# Minibinder edits against a VapC family toxin

The target was a type II toxin-antitoxin system VapC family toxin from Acetobacteraceae.

Target sequence: MYLLSTQATLDAAAGMSGRLATVEAADIHLSVISAARAKSEISQSKGASDYLRNLRRLVSLVKSHGHLIPVDETVADRWAELLSTDLQVTENGLNVALDDDNRLVVATALVFNLILLEAPQPYHGTLSLSALAL

Starting minibinder: SERRRREEEERRAEERDRALEEFLASGAARSITLGELRARFFDRSALAGYEEFPSFSAFLAFLREQSAQ

A model of the two together, with the target as the first chain:
Amino acid sequence: MYLLSTQATLDAAAGMSGRLATVEAADIHLSVISAARAKSEISQSKGASDYLRNLRRLVSLVKSHGHLIPVDETVADRWAELLSTDLQVTENGLNVALDDDNRLVVATALVFNLILLEAPQPYHGTLSLSALAL
Amino acid sequence: SERRRREEEERRAEERDRALEEFLASGAARSITLGELRARFFDRSALAGYEEFPSFSAFLAFLREQSAQ
């Protein structure tokens, strides 16, 4: 069972092929945080309305399986633990801190014991997080 | 015309939304892959539009710059 990272959600809305294309939709979970962040990032670009519609369609399918995951107290408690941990991602060749909203996505993966669909990042090893590259 | 093109694009998008709603209601959604979702229900104009970019985020930044001109 998989959880889409925010980046994987964006890639799926863009119509990415490869390994992601063969994944059964019923095996996919999505955090409400990743859905909202992806919507925000696409909405900031004029002319990206087709991608926004495709994001909505992806979310509708995930929701139809009951796999759209809200932030509840258990996820929030795990998130609080992650806020005090040094979690780094690589952006443009530089290591920067994993932002607070994506820490909620990571907390969701940990609480639900899901494999995070995300390209390799430094923080995966810090947390012993199960991750799978696209 | 531009108006006619926008109207046709809107009509096609509505058809895809309606088709997806019917598909989800049918129960057939239990066995679909993400590739099949893309192929059957995504707007064609958005498919594979960014393959010459290092990431989708880079492509979105490019679209923002195009709109600013």
């Amino acid at each position: 069972m998989y959880l889409l990272s925010t980046q994987a959600t964006l890639d799926a809305a863009a119509g990415m092929s490869g390994r992601l294309a063969t994944v059964e939709a019923a095996d996919i979970h999505l955090s409400v945080i990743s859905a909202a962040r992806a919507k925000s990032e696409i909405s900031q670009s004029k002319g990206a309305s087709d991608y926004l519609r495709n994001l909505r369609r992806l979310v509708s399918l995930v929701k139809s399986h009951g796999h759209l995951i809200p932030v509840d107290e258990t996820v929030a408690d795990r998130w609080a633990e992650l806020l005090s941990t040094d979690l780094q991602v690589t952006e443009n060749g530089l290591n920067v801190a994993l932002d607070d909203d994506n820490r909620l996505v990571v907390a969701t993966a940990l609480v639900f014991n899901l494999i995070l669909l995300e390209a390799p990042q430094p923080y995966h090893g810090t947390l012993s997080l199960s991750a799978l590259a696209l | 015309s531009e108006r006619r093109r926008r109207e046709e694009e809107e009509r096609r998008a509505e058809e895809r939304d309606r088709a997806l709603e019917e598909f989800l209601a049918s129960g057939a959604a239990r066995s679909i892959t993400l590739g099949e979702l893309r192929a059957r229900f995504f707007d064609r104009s958005a498919l594979a539009g960014y393959e010459e970019f290092p990431s989708f985020s880079a492509f979105l930044a490019f679209l923002r710059e195009q709109s600013a001109q």

The structures and binding outcomes described here are all computational estimates, and none was measured.

## The binder's outer helices and long loop

The first mutant combined L24M and A46F, and computed binding stayed about level. In the binder's first helix, methionine lay against target S60, L61 and S64, just as leucine had. In the long loop between the second and third helices, F46 still touched target Y51 but lost alanine's backbone hydrogen bond to it and the contact with target D50. The starting design remained the running best.

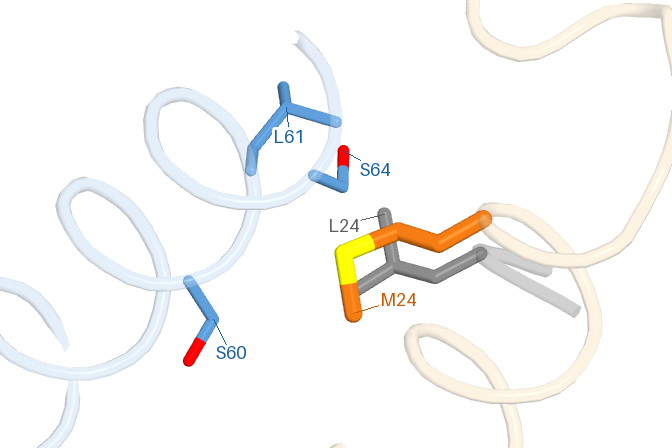
L24M beside target S60, L61 and S64, with the old side chain in gray, the new one in orange and target residues in blue. The close-ups each come from a single predicted structure, whose polar contacts are dashed; only those that persist from model to model count as bonds in the text.

L47M together with L60K was predicted to diminish binding. Binder position 47, in the long loop, only grazed the target with either side chain. In the third helix, L60 had rested on target I42 and S45, with a backbone hydrogen bond to the latter, whereas lysine merely brushed target E41. Losing this nonpolar contact was a plausible cause, although binder A46 also parted from target Y51. Neither edit was kept.

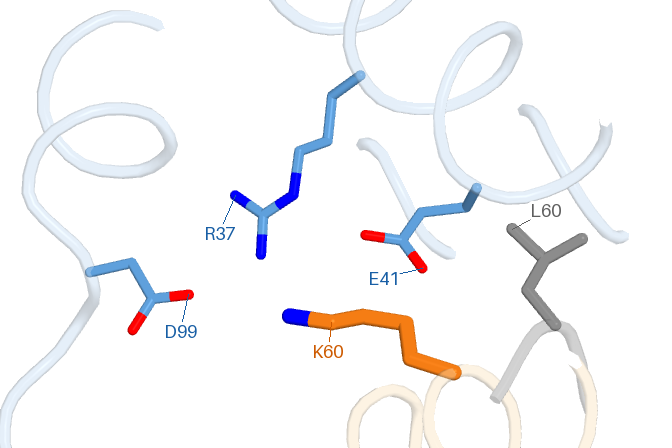
L60K with target R37, E41 and D99, the old binder overlaid on the new pose.

With L60G alone, computed binding also went down. Glycine made no lasting contact with the target. Nearby, binder R64 gained a salt bridge to target E41 but stopped packing against target Q44 and S45. The leucine, which was retained, probably both covered target I42 and supported a helix that glycine would tend to loosen.

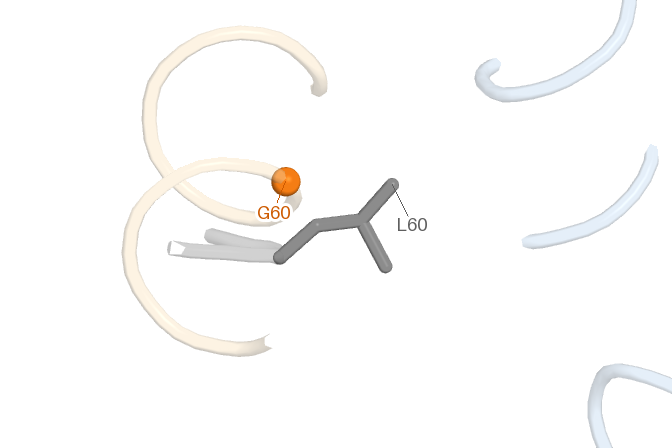
L60G with the old binder overlaid on the new pose and no target residue near enough to be drawn.

## Target R57 and the edges of the interface

The R16E mutant was expected to be a weaker binder. In the first helix, R16 had sat close to the like charge of target R57, and glutamate turned that pairing into a salt bridge. However, binder D43 lost its own salt bridge to the same arginine. The new acid may have competed with a more useful partner, so the apparent repair of a repulsion was not adopted.

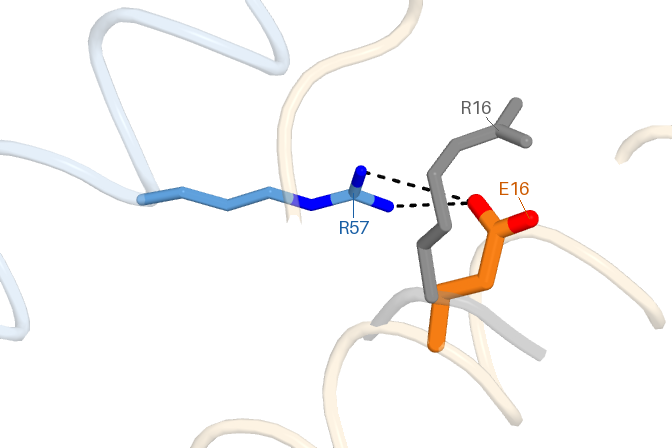
R16E next to target R57.

Computed binding fell sharply with G35D and D43L, and the mutant could not be placed reliably on the target. G35, in the second helix, had formed a main-chain hydrogen bond with target A21, where a side chain might not fit. D43, in the long loop, had formed salt bridges with target R53 and R57, which leucine cannot do. Either edit could have been responsible, and both were discarded.

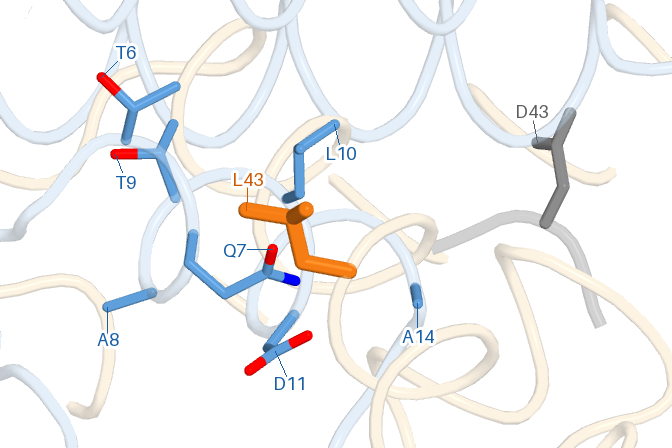
D43L with target T6, Q7, A8, T9, L10, D11 and A14, the mutant overlaid on the earlier design's pose.

R64N, in the third helix, was predicted to diminish binding. Asparagine still touched and hydrogen-bonded to target S45, and added a bond to its backbone, but it lost arginine's contact with target Q44. The reach or charge of arginine may have mattered more than the added bond, and R64 stayed.

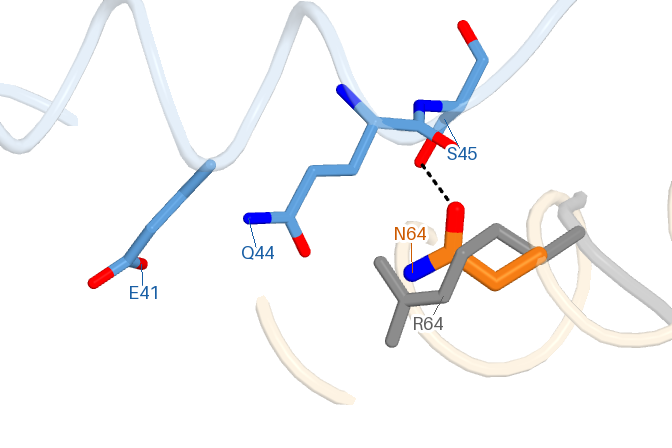
R64N near target E41, Q44 and S45.

Pairing R30W with R38G left computed binding essentially unchanged. In the loop before the second helix, tryptophan settled against target A26 and H65, which arginine had only skimmed. Within that helix, glycine gave up the packing and hydrogen bond that R38 had made with target G15. A gain may have offset a loss, or both may have been minor. The running best did not change.

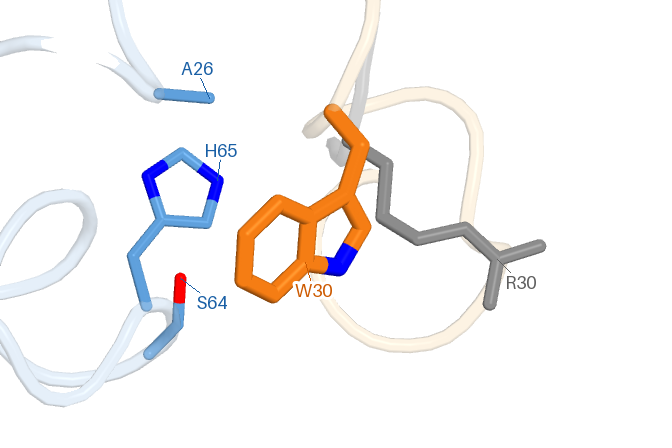
R30W near target A26, S64 and H65.

The F41M mutant was expected to be a much weaker binder, and no dependable bound arrangement emerged for it. F41, in the second helix, had made a backbone hydrogen bond to target R57. Methionine has the same backbone, so that contact did not explain the result. The ring may instead have held the binder's own structure in shape, and it was retained.

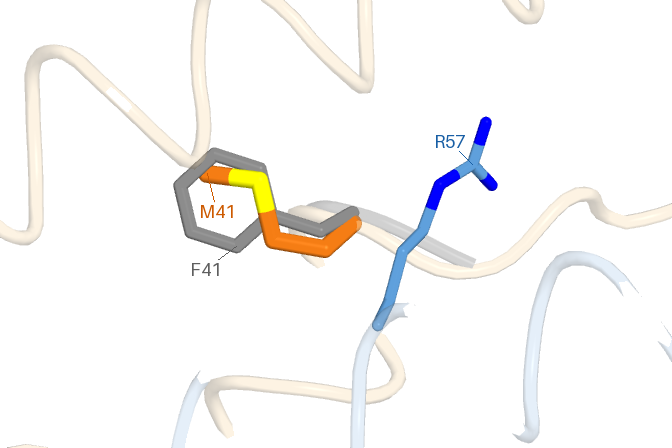
F41M beside target R57.

## The second helix and its surroundings

A29S with L37F was predicted to boost binding. In the loop before the second helix, serine hydrogen-bonded to target H65, which alanine had reached through its backbone. Within the helix, F37 kept leucine's contact with target L61 and exchanged target L58 for R57. An aromatic ring can lie well along an arginine side chain, but the gain could not be assigned to either edit. The mutant became the running best, and both edits were carried forward.

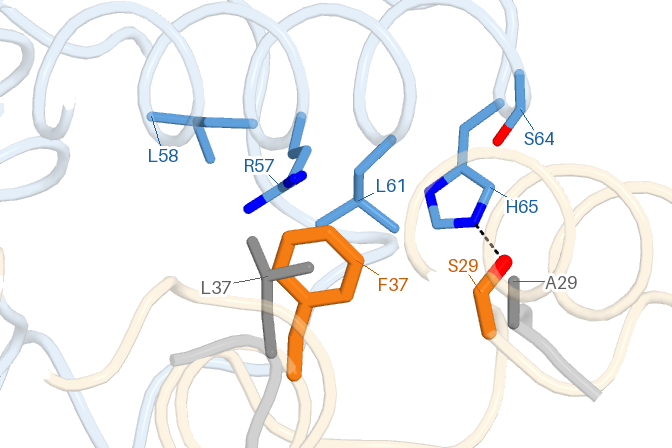
L37F and A29S with target R57, L58, L61, S64 and H65.

On this background, computed binding went down with L34E and L60I. Glutamate kept the main-chain hydrogen bond to target V23 and the contacts with target L20 and I28, but placed a charge against those nonpolar side chains. Isoleucine lost the contacts L60 had made with target E41 and I42 and only grazed target S45. Like lysine and glycine before it, it failed to cover target I42. Both edits may have contributed, and neither was kept.

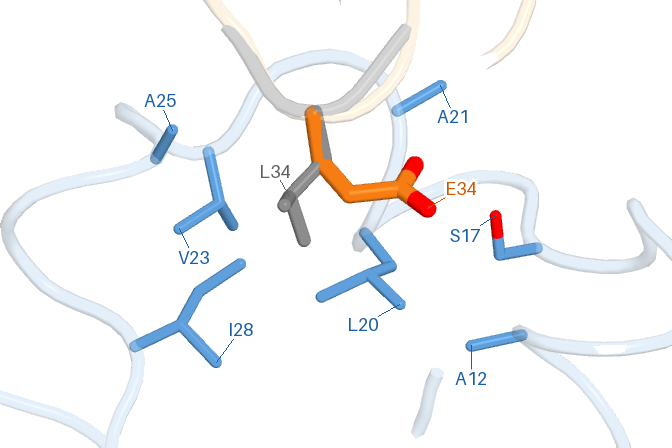
L34E among target A12, S17, L20, A21, V23, A25 and I28.

G49F made no appreciable difference to computed binding. Glycine in the long loop had had no stable partner on the target, whereas phenylalanine reached target M16. The added nonpolar contact was perhaps too peripheral to matter, and the edit was set aside.

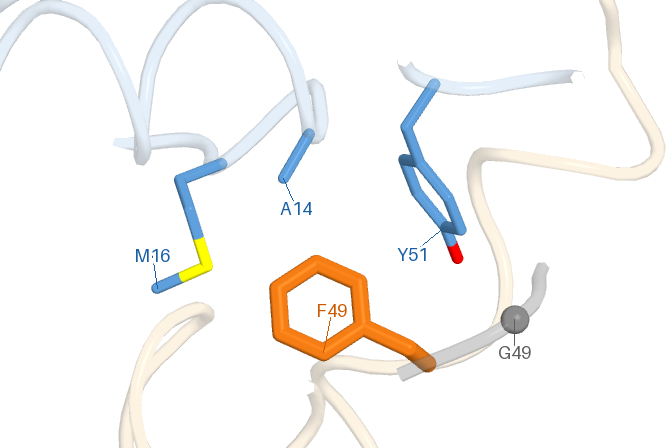
G49F near target A14, M16 and Y51.

The mutant carrying A13L and R30K was expected to bind about as well as the running best. In the first helix, leucine touched target R53 as alanine had, while lysine took over arginine's contact with target H65. Binder R16 no longer packed against target R57. Position 30 appeared tolerant, since both of its replacements came in mutants with little predicted change. Neither edit was taken up.

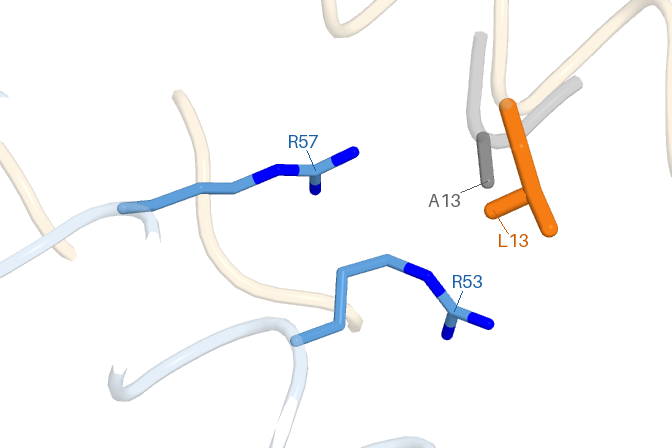
A13L beside target R53 and R57.

## Around target M16, S45 and Y51

With L47D and S67E, computed binding went up. Aspartate lightly touched target Y51, where leucine had held no regular contact. At the end of the third helix, serine had scarcely reached target K46, whereas glutamate lay against target S45 and K46 and hydrogen-bonded to the S45 side chain and the backbone of K46 and G47. A carboxylate suits such a cluster of hydrogen-bond donors, although its effect was not isolated. Both edits entered the running best.

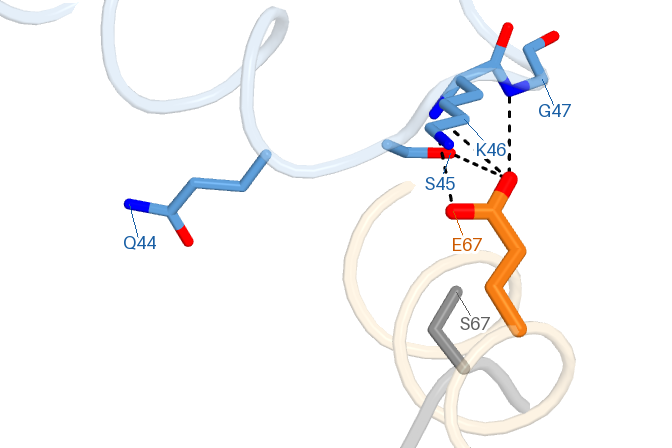
S67E with target Q44, S45, K46 and G47.

Y50L, in the long loop, was predicted to boost binding further. Leucine kept the contact with target M16 but gave up tyrosine's contact with target Y51 and its hydrogen bond to the backbone of target A14. Meanwhile, binder D47 gained a hydrogen bond to target Y51, and binder F56 gained a backbone hydrogen bond to target D11. The smaller side chain may have let its neighbours settle closer. This mutant became the running best.

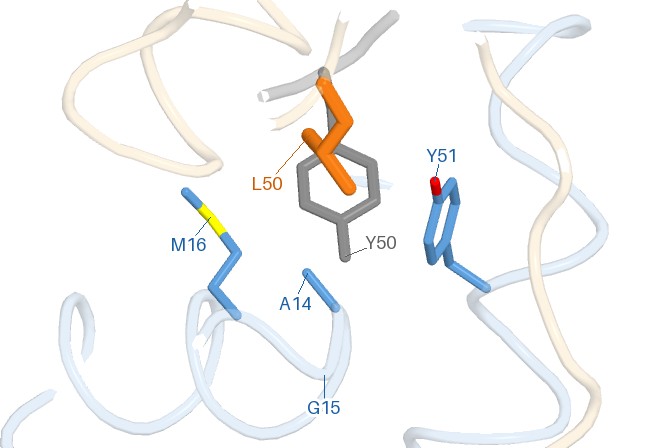
Y50L near target A14, G15, M16 and Y51.

The combination of S31N and L63K was expected to give a weaker binder. Loop position 31 only skimmed target E24 before and after. In the third helix, L63 had rested on target G47 and A48, but lysine touched target M16 instead, and binder L50 lost its contact there. Binder F56 and S57 also lost their hydrogen bonds to target D11 and Q7. The lysine probably shifted this part of the interface, though it was not tested alone. Both edits were dropped.

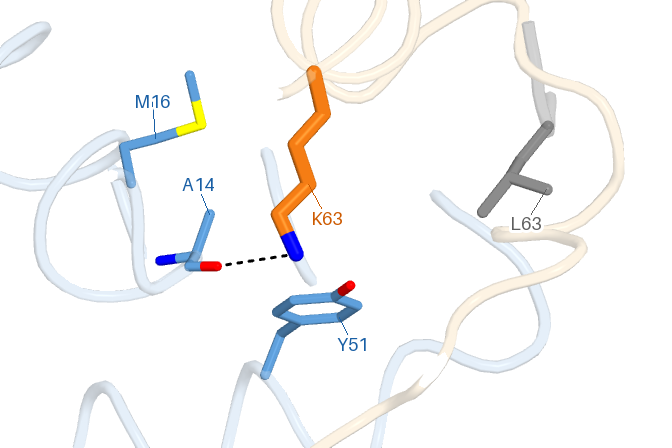
L63K with target A14, M16 and Y51, the old binder overlaid on the new pose.

Computed binding went down when D47V and E67L were introduced together. Valine still touched target Y51 and leucine still touched target K46, but the hydrogen bonds of both acidic side chains disappeared. Binder R64 also lost its salt bridge to target E41. Nonpolar contact apparently could not replace these polar interactions, though the share of each position remained unknown. The running best kept D47 and E67.

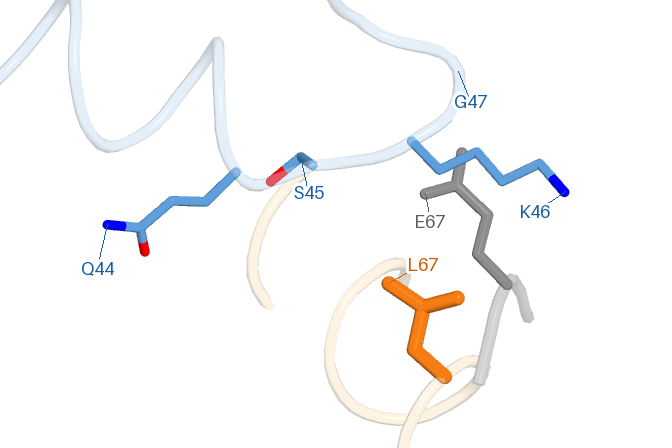
E67L with target Q44, S45, K46 and G47.

## What the target favored in a binder

The best design overall was the Y50L mutant, which also carried A29S, L37F, L47D and S67E. It was expected to be a much stronger binder than the starting design.

Best design: SERRRREEEERRAEERDRALEEFLASGASRSITLGEFRARFFDRSADAGLEEFPSFSAFLAFLREQEAQ

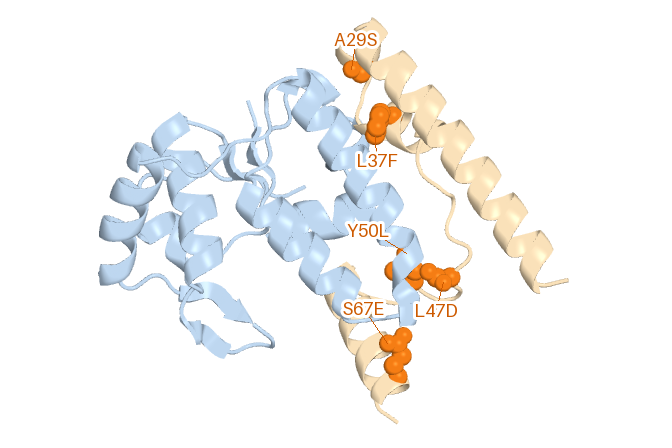
The whole final complex, with the target in pale blue, the binder in pale orange and the side chains that differ from the start as orange spheres.

The predictions favored a binder that met the target's arginines with acids at D17 and D43, and followed target A21, V23 and A25 with main-chain hydrogen bonds from G35, L34 and I32. Nonpolar side chains covered the surrounding patches: binder L34 on target L20 and I28, F37 on R57 and L61, L50 on M16, F56 on L10, A14, I42 and Y51, L60 on I42, and L63 on G47 and A48. At the edges, the favored design had polar groups, with binder S29 facing target H65, D47 facing Y51, and R64 and E67 along the stretch from E41 to G47.

Single edits gave the clearest guidance, with the predictions favoring F41, L60, R64 and R16 over the replacements tried, and leucine over tyrosine at binder position 50. Paired edits argued more tentatively against charges at the nonpolar positions 34, 60 and 63, against replacing G35 and D43, and against nonpolar side chains at 47 and 67. Mutants with added bulk at binder positions 13, 30, 46 or 49 brought no predicted gain.